# Edits to a minibinder against an archaeal nucleotidyl transferase domain-containing protein

Target sequence: MITMLAVVLAGGKGLRMLPLTKDRPKAMVKLRGKPLLEWVLLELKKAGIRKVIIVVGYKKEKIIEHFGKRFKGLSIEYVVQKKPLGTGHALAQAKKTVEKLSAKQFIVCYADVIANHKDVVKLINARWQYAMGLRYEAEPERFGVVCVKNRRVISLTEKPKKVKEPALVNAGVYKLRKEIFEILEKLRPSKRNELELTDALKKLIRKGKLGYVIMENVLDIGTIADLERAMQQC

Starting binder sequence: NIYSLSNNMIGWTKEEKKKYYATALKQSTIALVVLLEWLEEATSSADKEEDLRNIKDMLDDMKDDYKRYKKLF

The predicted pose of the binder on its target:
């Protein structure tokens, strides 16, 4: 039985978590005694994943030293994103490693978005070859708002000005085929000279190729305010 | 159950939202101080441009958070 590969994007500085991130990447900030990335990896393992590529960058040594090449039954490969050129650029760094592992499909997620393993399984088992996780949000203007029709994604709008609340937003977990790398290679950079993964997803949307699953349990730790609330609700 | 920690704000009280945004504004002020220190220490024009961009992004986030905070009064 071939298990699903996961690619975890863990290269960010986590500027919204300063000063906690002065000496560590956001992936290594602790929630209830455990690094955010560790929570993510444990849910991926519970979902049946056994091989993980971690794309690292800022303060990468902290990640590599903590997890190593094998972590609690996961086999880990590291890929370095040398410059912070966006999420599409981060994923593109994994291309050669995905090819080495002969993976045709894989899960992509972020080191600071903890999706419950049951929701990850929904995504793995989705009928669509490309699928994104969605979640409900009461303040959707802060996020990528998604509209759906006939079990497919029909639009993705980053930080729209007017949205009926609550709305479905991008949860930041995806199932992608290896052909995504061809799309990434053809993307035009943003004005900030960054390649955004969501721009690649918009190309799939235009072709009618992107499905979705509704994720019921996702914890998105974007700021210290998110972290403080998460620590106080015990 | 860490998932009871969701920050999607569905079902939050006004007081919970006030606390969240007050915390966000205070912490963004601290982050700005660090970003200004990094800008002072930067030695290349590329690093300075990145630091300035990050400062602007932080200020934009604070402006959005303030707008949402203010509505709760």
């Amino acid at each position: 039985m071939i298990t699903m590969l996961a690619v975890v994007l863990a290269g960010g500085k986590g500027l919204r978590m300063l000063p906690l991130t002065k000496d560590r990447p956001k992936a290594m900030v602790k929630l209830r005694g455990k690094p955010l990335l560790e929570w993510v990896l444990l849910e991926l393992k519970k979902a049946g994943i056994r091989k993980v590529i971690i794309v690292v960058g800022y303060k990468k040594e902290k990640i590599i030293e903590h997890f190593g090449k094998r972590f609690k039954g996961l086999s880990i490969e590291y890929v370095v994103q040398k410059k912070p050129l966006g999420t599409g650029h981060a994923l593109a760094q994994a291309k050669k490693t995905v090819e080495k592992l002969s993976a045709k499909q894989f899960i992509v997620c972020y080191a600071d978005v903890i999706a419950n393993h049951k929701d990850v399984v929904k995504l793995i088992n989705a009928r669509w070859q490309y699928a994104m996780g969605l979640r409900y949000e009461a303040e959707p203007e802060r996020f990528g708002v998604v509209c759906v029709k006939n079990r497919r994604v029909i639009s993705l709008t980053e930080k729209p000005k007017k949205v009926k609340e609550p709305a479905l937003v991008n949860a930041g977990v995806y199932k992608l085929r290896k052909e995504i790398f061809e799309i990434l290679e053809k993307l035009r950079p943003s004005k900030r000279n960054e390649l955004e993964l969501t721009d690649a997803l918009k190309k799939l949307i235009r072709k009618g190729k992107l499905g979705y699953v509704i994720m019921e349990n996702v914890l998105d730790i974007g700021t210290i305010a998110d972290l403080e609330r998460a620590m106080q609700q015990c | 159950n860490i998932y009871s920690l969701s920050n999607n704000m569905i079902g939050w009280t006004k007081e919970e939202k006030k606390k969240y945004y007050a915390t966000a504004l205070k912490q963004s002020t601290i982050a700005l101080v660090v970003l200004l220190e990094w800008l002072e220490e930067a030695t290349s024009s590329a690093d300075k441009e990145e630091d300035l961009r990050n400062i602007k992004d932080m200020l934009d986030d604070m402006k959005d958070d303030y707008k949402r905070y203010k509505k709760l009064f």

All structures and binding effects here are model predictions, and experiments might show something different.

## Design 1: Glu16Ala

Glu16Ala was equivalent to the starting binder in predicted binding. In the binder's first helix, Glu16 had formed a salt bridge with target Arg229, which alanine only grazed. The ion pair seemed dispensable, perhaps because water competes well for surface charges. The starting binder remained the running best.

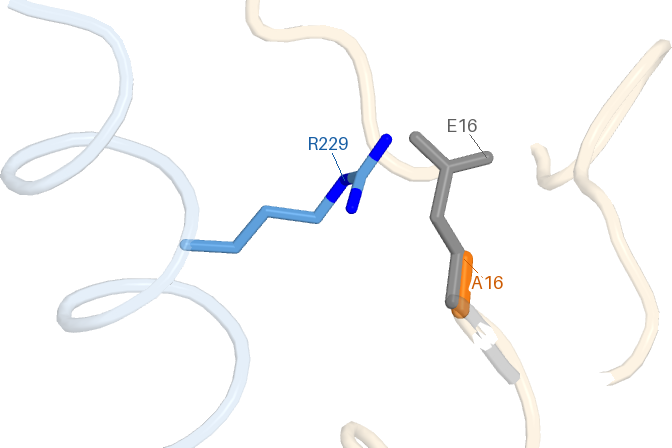
Glu16Ala beside target Arg229, with the old side chain in gray, the new one in orange and the target in blue. These views use one predicted model apiece and draw its polar contacts as dashes; only those that persist from model to model count as bonds in the text.

## Design 2: Met58Arg

The Met58Arg variant was predicted to be affinity-neutral. Met58, in the binder's second helix, had rested against target Arg16. Arginine kept that contact and added a hydrogen bond to the backbone of target Leu15, a gain possibly offset by placing like charges together. The edit was not kept.

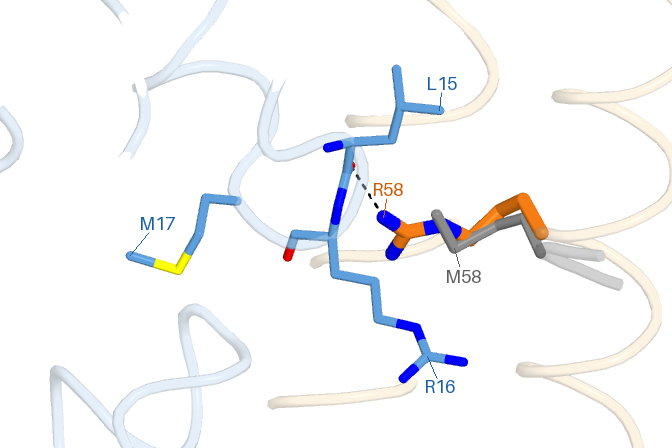
Met58Arg with target Leu15, Arg16 and Met17.

## Design 3: Leu5Lys and Ala46Lys

With Leu5Lys and Ala46Lys, the modelled association with the target seemed to improve. Leu5, in the binder's N-terminal loop, had touched target Arg32, Leu219, Ala230 and Gln233. Lysine lay instead along target Arg229, Gln232 and Cys234, despite sharing the arginine's charge. Its long, flexible chain may have suited this fairly polar patch.

Binder position 46, in the second helix, had no lasting target contact before or after. Position 5 was therefore the more visible change, but the gain belonged to the pair, and both edits entered the running best.

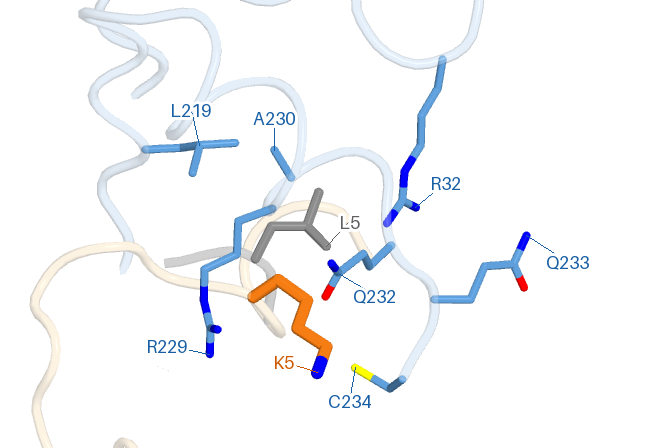
Leu5Lys among target residues including Leu219, Arg229, Gln232 and Cys234.

## Design 4: Ile30Met and Ala31Lys

Applied to the running best, Ile30Met and Ala31Lys disfavored binding in the prediction. These first-helix positions still met target Pro19 and Leu18, respectively, while binder Met58 lost contact with target Arg16. A charged lysine may have been a poor neighbor for leucine, or methionine may have fitted the proline less snugly than isoleucine did. The contacts did not distinguish these possibilities, and both edits were dropped.

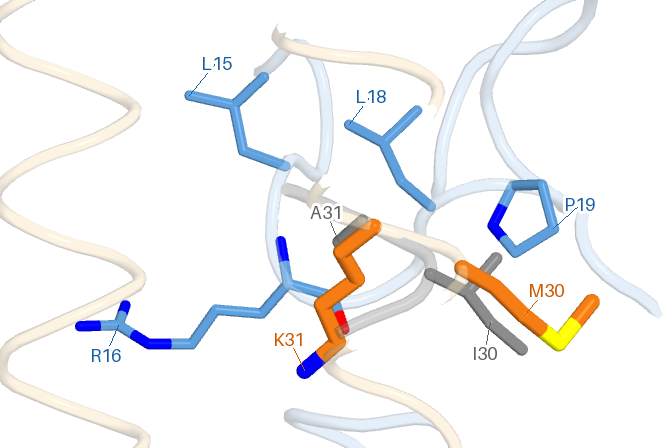
Ile30Met and Ala31Lys with target Leu15, Arg16, Leu18 and Pro19.

## Design 5: Tyr20Glu

Upon Tyr20Glu, the complex was predicted to form far less readily. Tyr20, in the binder's first helix, had lain against target Ala225 and Asp226 and hydrogen-bonded to target Arg142 and Asp226. The variant could not be placed reliably on the target, so its contacts were unknown. Losing the ring and bringing a negative charge toward the aspartate were plausible causes. Tyrosine stayed.

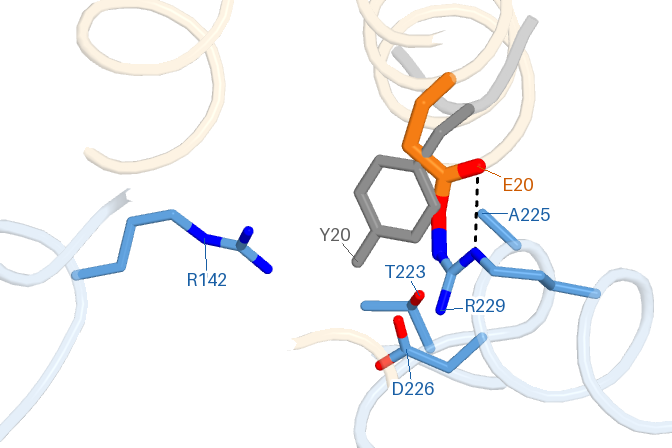
Tyr20Glu with target Arg142, Thr223, Ala225, Asp226 and Arg229.

## Design 6: Glu50Gln and Asp51Glu

Predicted binding with Glu50Gln and Asp51Glu was stronger than for the running best. Both positions lay in the binder's second helix, at the rim of the interface. Glu50 had brushed target Lys13 and Pro84, whereas glutamine made no persistent contact. Asp51 had stayed clear of the target, and the longer glutamate just reached target Lys13.

Such faint contacts did not explain the gain, although glutamate's greater preference for helices over aspartate may have helped. Both edits were carried forward.

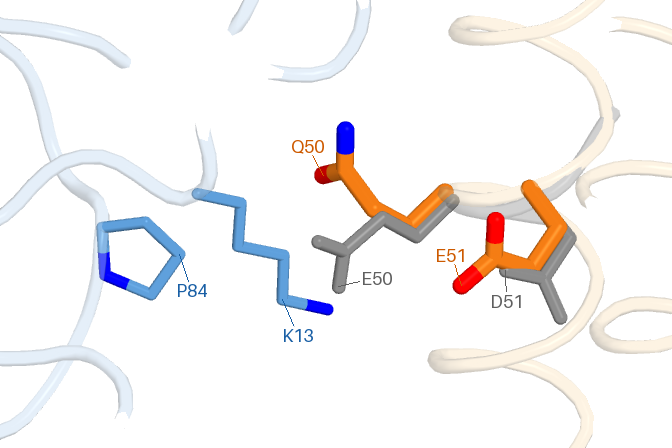
Glu50Gln and Asp51Glu near target Lys13 and Pro84.

## Design 7: Asn8Val

The Asn8Val variant was predicted to reduce affinity sharply. In the binder's loop, Asn8 had sat against target Glu137 and made a backbone-to-backbone hydrogen bond with target Ala138. Valine lost that bond and only skimmed target Arg135, Glu137 and Ala138.

Asparagine adopts backbone shapes that are difficult for a beta-branched residue, so valine probably distorted the loop. New contacts from binder Lys5 to target Gln233 and from binder Tyr20 to target Arg142 did not compensate, and the edit was discarded.

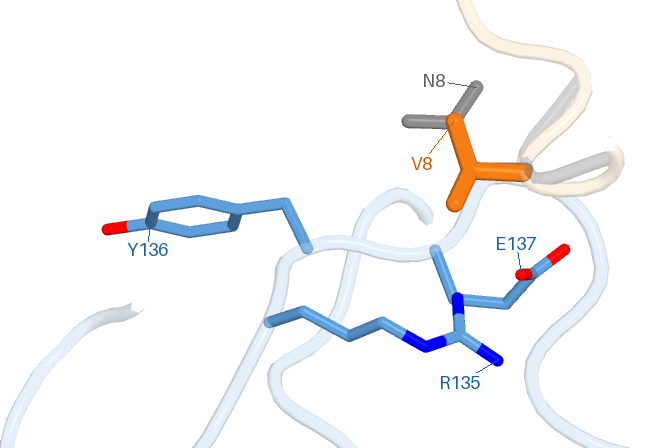
Asn8Val beside target Arg135, Tyr136 and Glu137.

## Design 8: Arg53Lys

With Arg53Lys, the predicted association seemed to hold. Arg53, in the binder's second helix, had stood near the like charge of target Arg192, which lysine hardly reached. Binder Asp57 lost its salt bridge to that arginine, and binder Trp38 lost contact with target Leu15. Meanwhile, binder Asp61 gained contact with target Arg16, and binder Asp65 formed a salt bridge to it. These shifts may have balanced out. The running best was unchanged.

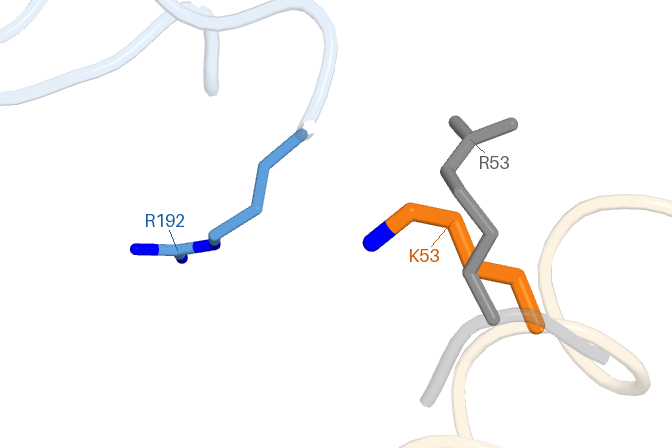
Arg53Lys near target Arg192.

## Design 9: Tyr3His and Arg68Tyr

Together, Tyr3His and Arg68Tyr disfavored binding to the target in the model. Tyr3, in the binder's loop, had nestled among target Ile114, Ala115, Asn116, Asn217, Val218 and Leu219, hydrogen-bonding to target Glu43 and the backbone of Asn116. The smaller histidine lost those bonds and the Ala115 and Leu219 contacts, though it bonded to the backbone of target Ile114.

In the binder's second helix, Tyr68 leaned on target Glu139 and Arg142 but could not reproduce Arg68's salt bridge to Glu139. A less well-filled site or the missing ion pair could have explained the decline. Neither edit was retained.

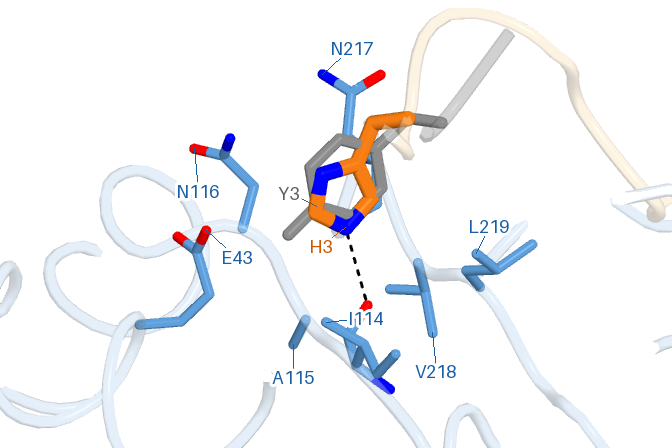
Tyr3His among target residues including Glu43, Ile114, Asn116 and Val218.

## Design 10: Lys5Leu and Asp57Asn

Upon Lys5Leu and Asp57Asn, the modelled complex formed less readily. The restored leucine in the binder's loop touched target Ala230 and Gln233 in place of Arg229 and Cys234. In the second helix, neutral Asn57 still met target Arg192, but without Asp57's salt bridge.

The result agreed with design 3 in suggesting a preference for lysine at binder position 5, and the same salt bridge had vanished in design 8 without a net cost. Still, neither edit was isolated, and both were set aside.

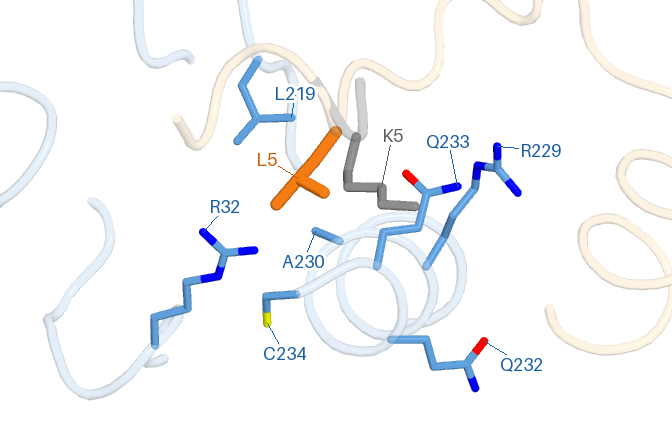
Lys5Leu with target residues including Arg229, Ala230, Gln233 and Cys234.

## Design 11: Ile2Glu and Arg68Leu

Against the running best, Ile2Glu with Arg68Leu was weaker in predicted binding. Ile2, near the tip of the binder's loop, had nestled against target Arg32, Trp39, Ile114 and Leu219. Glutamate held none of these contacts, and neighboring binder Tyr3 slipped away from target Ala115, Asn116 and Asn217. The largely hydrophobic patch probably accommodated a carboxylate poorly.

Binder Leu68 touched target Arg142 and gave up Arg68's salt bridge to target Glu139, although binder Lys17 took over that pairing. This pointed toward the loop as the cause without proving it. Both edits were dropped.

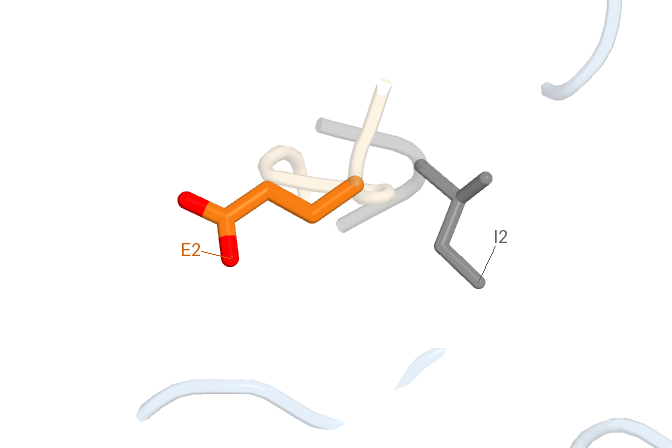
Ile2Glu, with the old binder laid onto the new pose and no target residue close enough to be drawn.

## Design 12: Met9Tyr and Tyr20Phe

The variant combining Met9Tyr and Tyr20Phe had lower predicted affinity. In the binder's loop, position 9 moved from target Glu139 to Tyr136. Nearby, binder Asn7 lost its hydrogen bond to the backbone of target Asp220, binder Asn8 left target Glu137, and binder Ile10 left target Tyr136.

Binder Phe20 lay against target Arg142, Ala225 and Asp226 but lacked tyrosine's hydrogen-bonding hydroxyl. The milder decline than with Tyr20Glu suggested that the ring itself mattered. The cost could have come from the hydroxyl, the disturbed loop or both, and neither edit was kept.

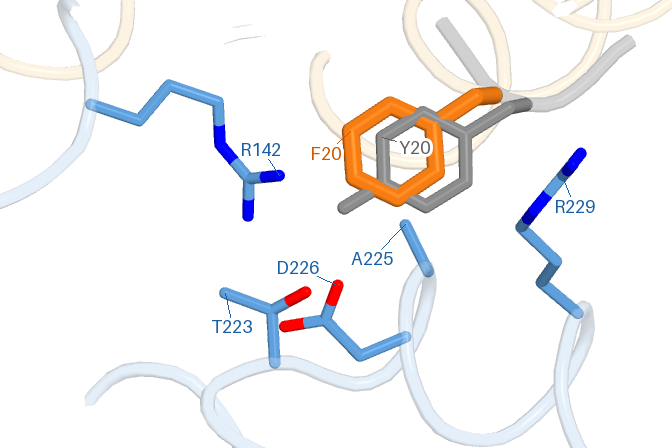
Tyr20Phe with target Arg142, Thr223, Ala225, Asp226 and Arg229.

## Design 13: Gln27Tyr

With Gln27Tyr, the computed association seemed to improve. Gln27, in the binder's first helix, had touched target Ile224. Tyrosine kept that contact and added a hydrogen bond to target Glu228. Its ring probably covered the isoleucine better while its hydroxyl reached the acid. Binder Lys5 also gained contact with target Ala230, and binder Arg53 with target Arg192. This design became the running best.

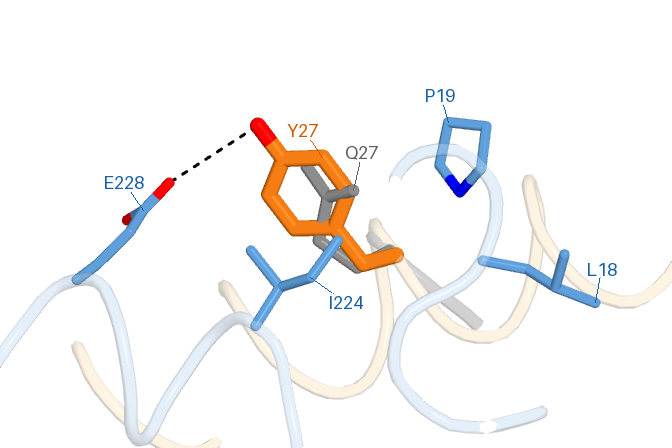
Gln27Tyr with target Leu18, Pro19, Ile224 and Glu228.

## Design 14: Tyr21Val and Glu37Arg

Applied to the running best, Tyr21Val and Glu37Arg strongly disfavored predicted binding. In the binder's first helix, Tyr21 had only grazed target Glu139, while Glu37 had formed a salt bridge with target Lys22. Neither replacement kept a stable target contact. Binder Arg68 also lost a salt bridge to target Glu141 and approached the like charge of target Arg142.

Reversing a charge beside the target's lysine may have been costly, and valine may have supported the helix less well than tyrosine. Their shares could not be separated, and both edits were rejected.

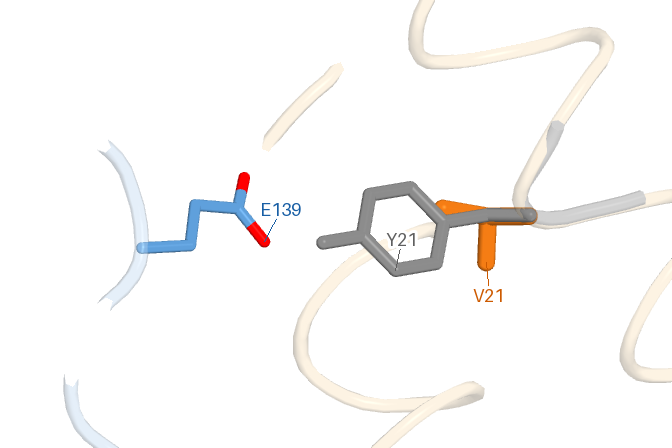
Tyr21Val near target Glu139.

## Design 15: Asn7Asp

Upon Asn7Asp, the complex was predicted to form less readily. Asn7, in the binder's loop, had hydrogen-bonded to target Asp226. Aspartate lost that bond and touched target Leu219 instead, while binder Lys5 parted from target Arg229, Ala230 and Gln232. Replacing a hydrogen-bond donor with a negative charge beside a target acid probably pushed the loop aside. Asparagine stayed.

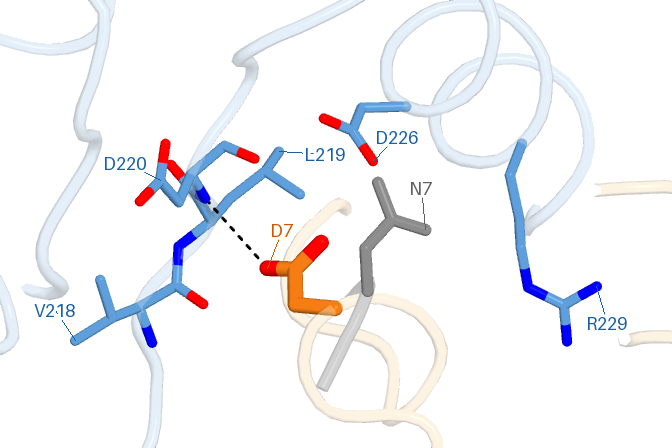
Asn7Asp with target Val218, Leu219, Asp220, Asp226 and Arg229.

## The best design

Design 13 was the best overall, carrying Leu5Lys, Gln27Tyr, Ala46Lys, Glu50Gln and Asp51Glu. Its predicted binding was far better than the starting binder's, and its interface was modelled with confidence.

Final binder sequence: NIYSKSNNMIGWTKEEKKKYYATALKYSTIALVVLLEWLEEATSSKDKEQELRNIKDMLDDMKDDYKRYKKLF

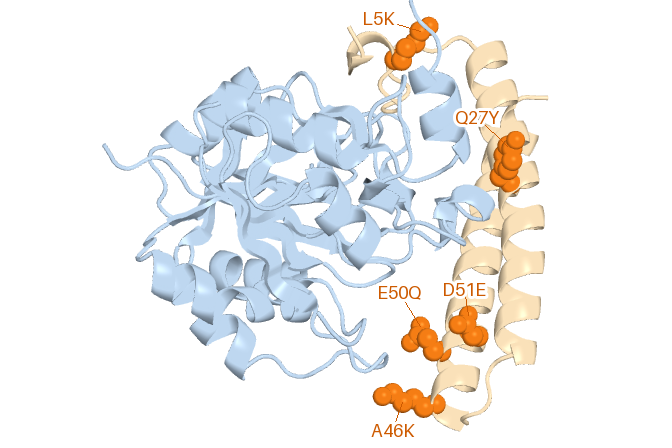
The final complex, with the target in pale blue, the binder in pale orange and side chains that differ from the start as orange spheres.

## What this target wants from a binder

The predictions favored a closely fitted N-terminal loop. Single edits supported binder Asn7 as a hydrogen-bond donor to target Asp226, and binder Asn8 for holding the backbone against target Ala138. Paired edits suggested keeping hydrophobic Ile2 against target Trp39 and Ile114, Tyr3 reaching target Glu43, and lysine at binder position 5.

In the binder's first helix, the predictions favored tyrosines at positions 20 and 27, each combining a ring against the target with a hydrogen bond to an acid, target Asp226 and Glu228 respectively. Binder Ile30, Ala31, Val34, Leu35 and Trp38 provided a nonpolar face for target Leu15, Leu18 and Pro19, though only the first two were varied.

Charged contacts mattered unevenly. Binder positions 16, 53 and 58 tolerated the substitutions tried, whereas Glu37, Asp57 and Arg68 were changed only in pairs that lowered predicted binding, making them sensible to retain. Lys46, Gln50 and Glu51 came with gains that their contacts did not explain. The clearest things the predictions disfavored were an acid at binder position 7 or 20, both facing target Asp226, and valine at binder position 8.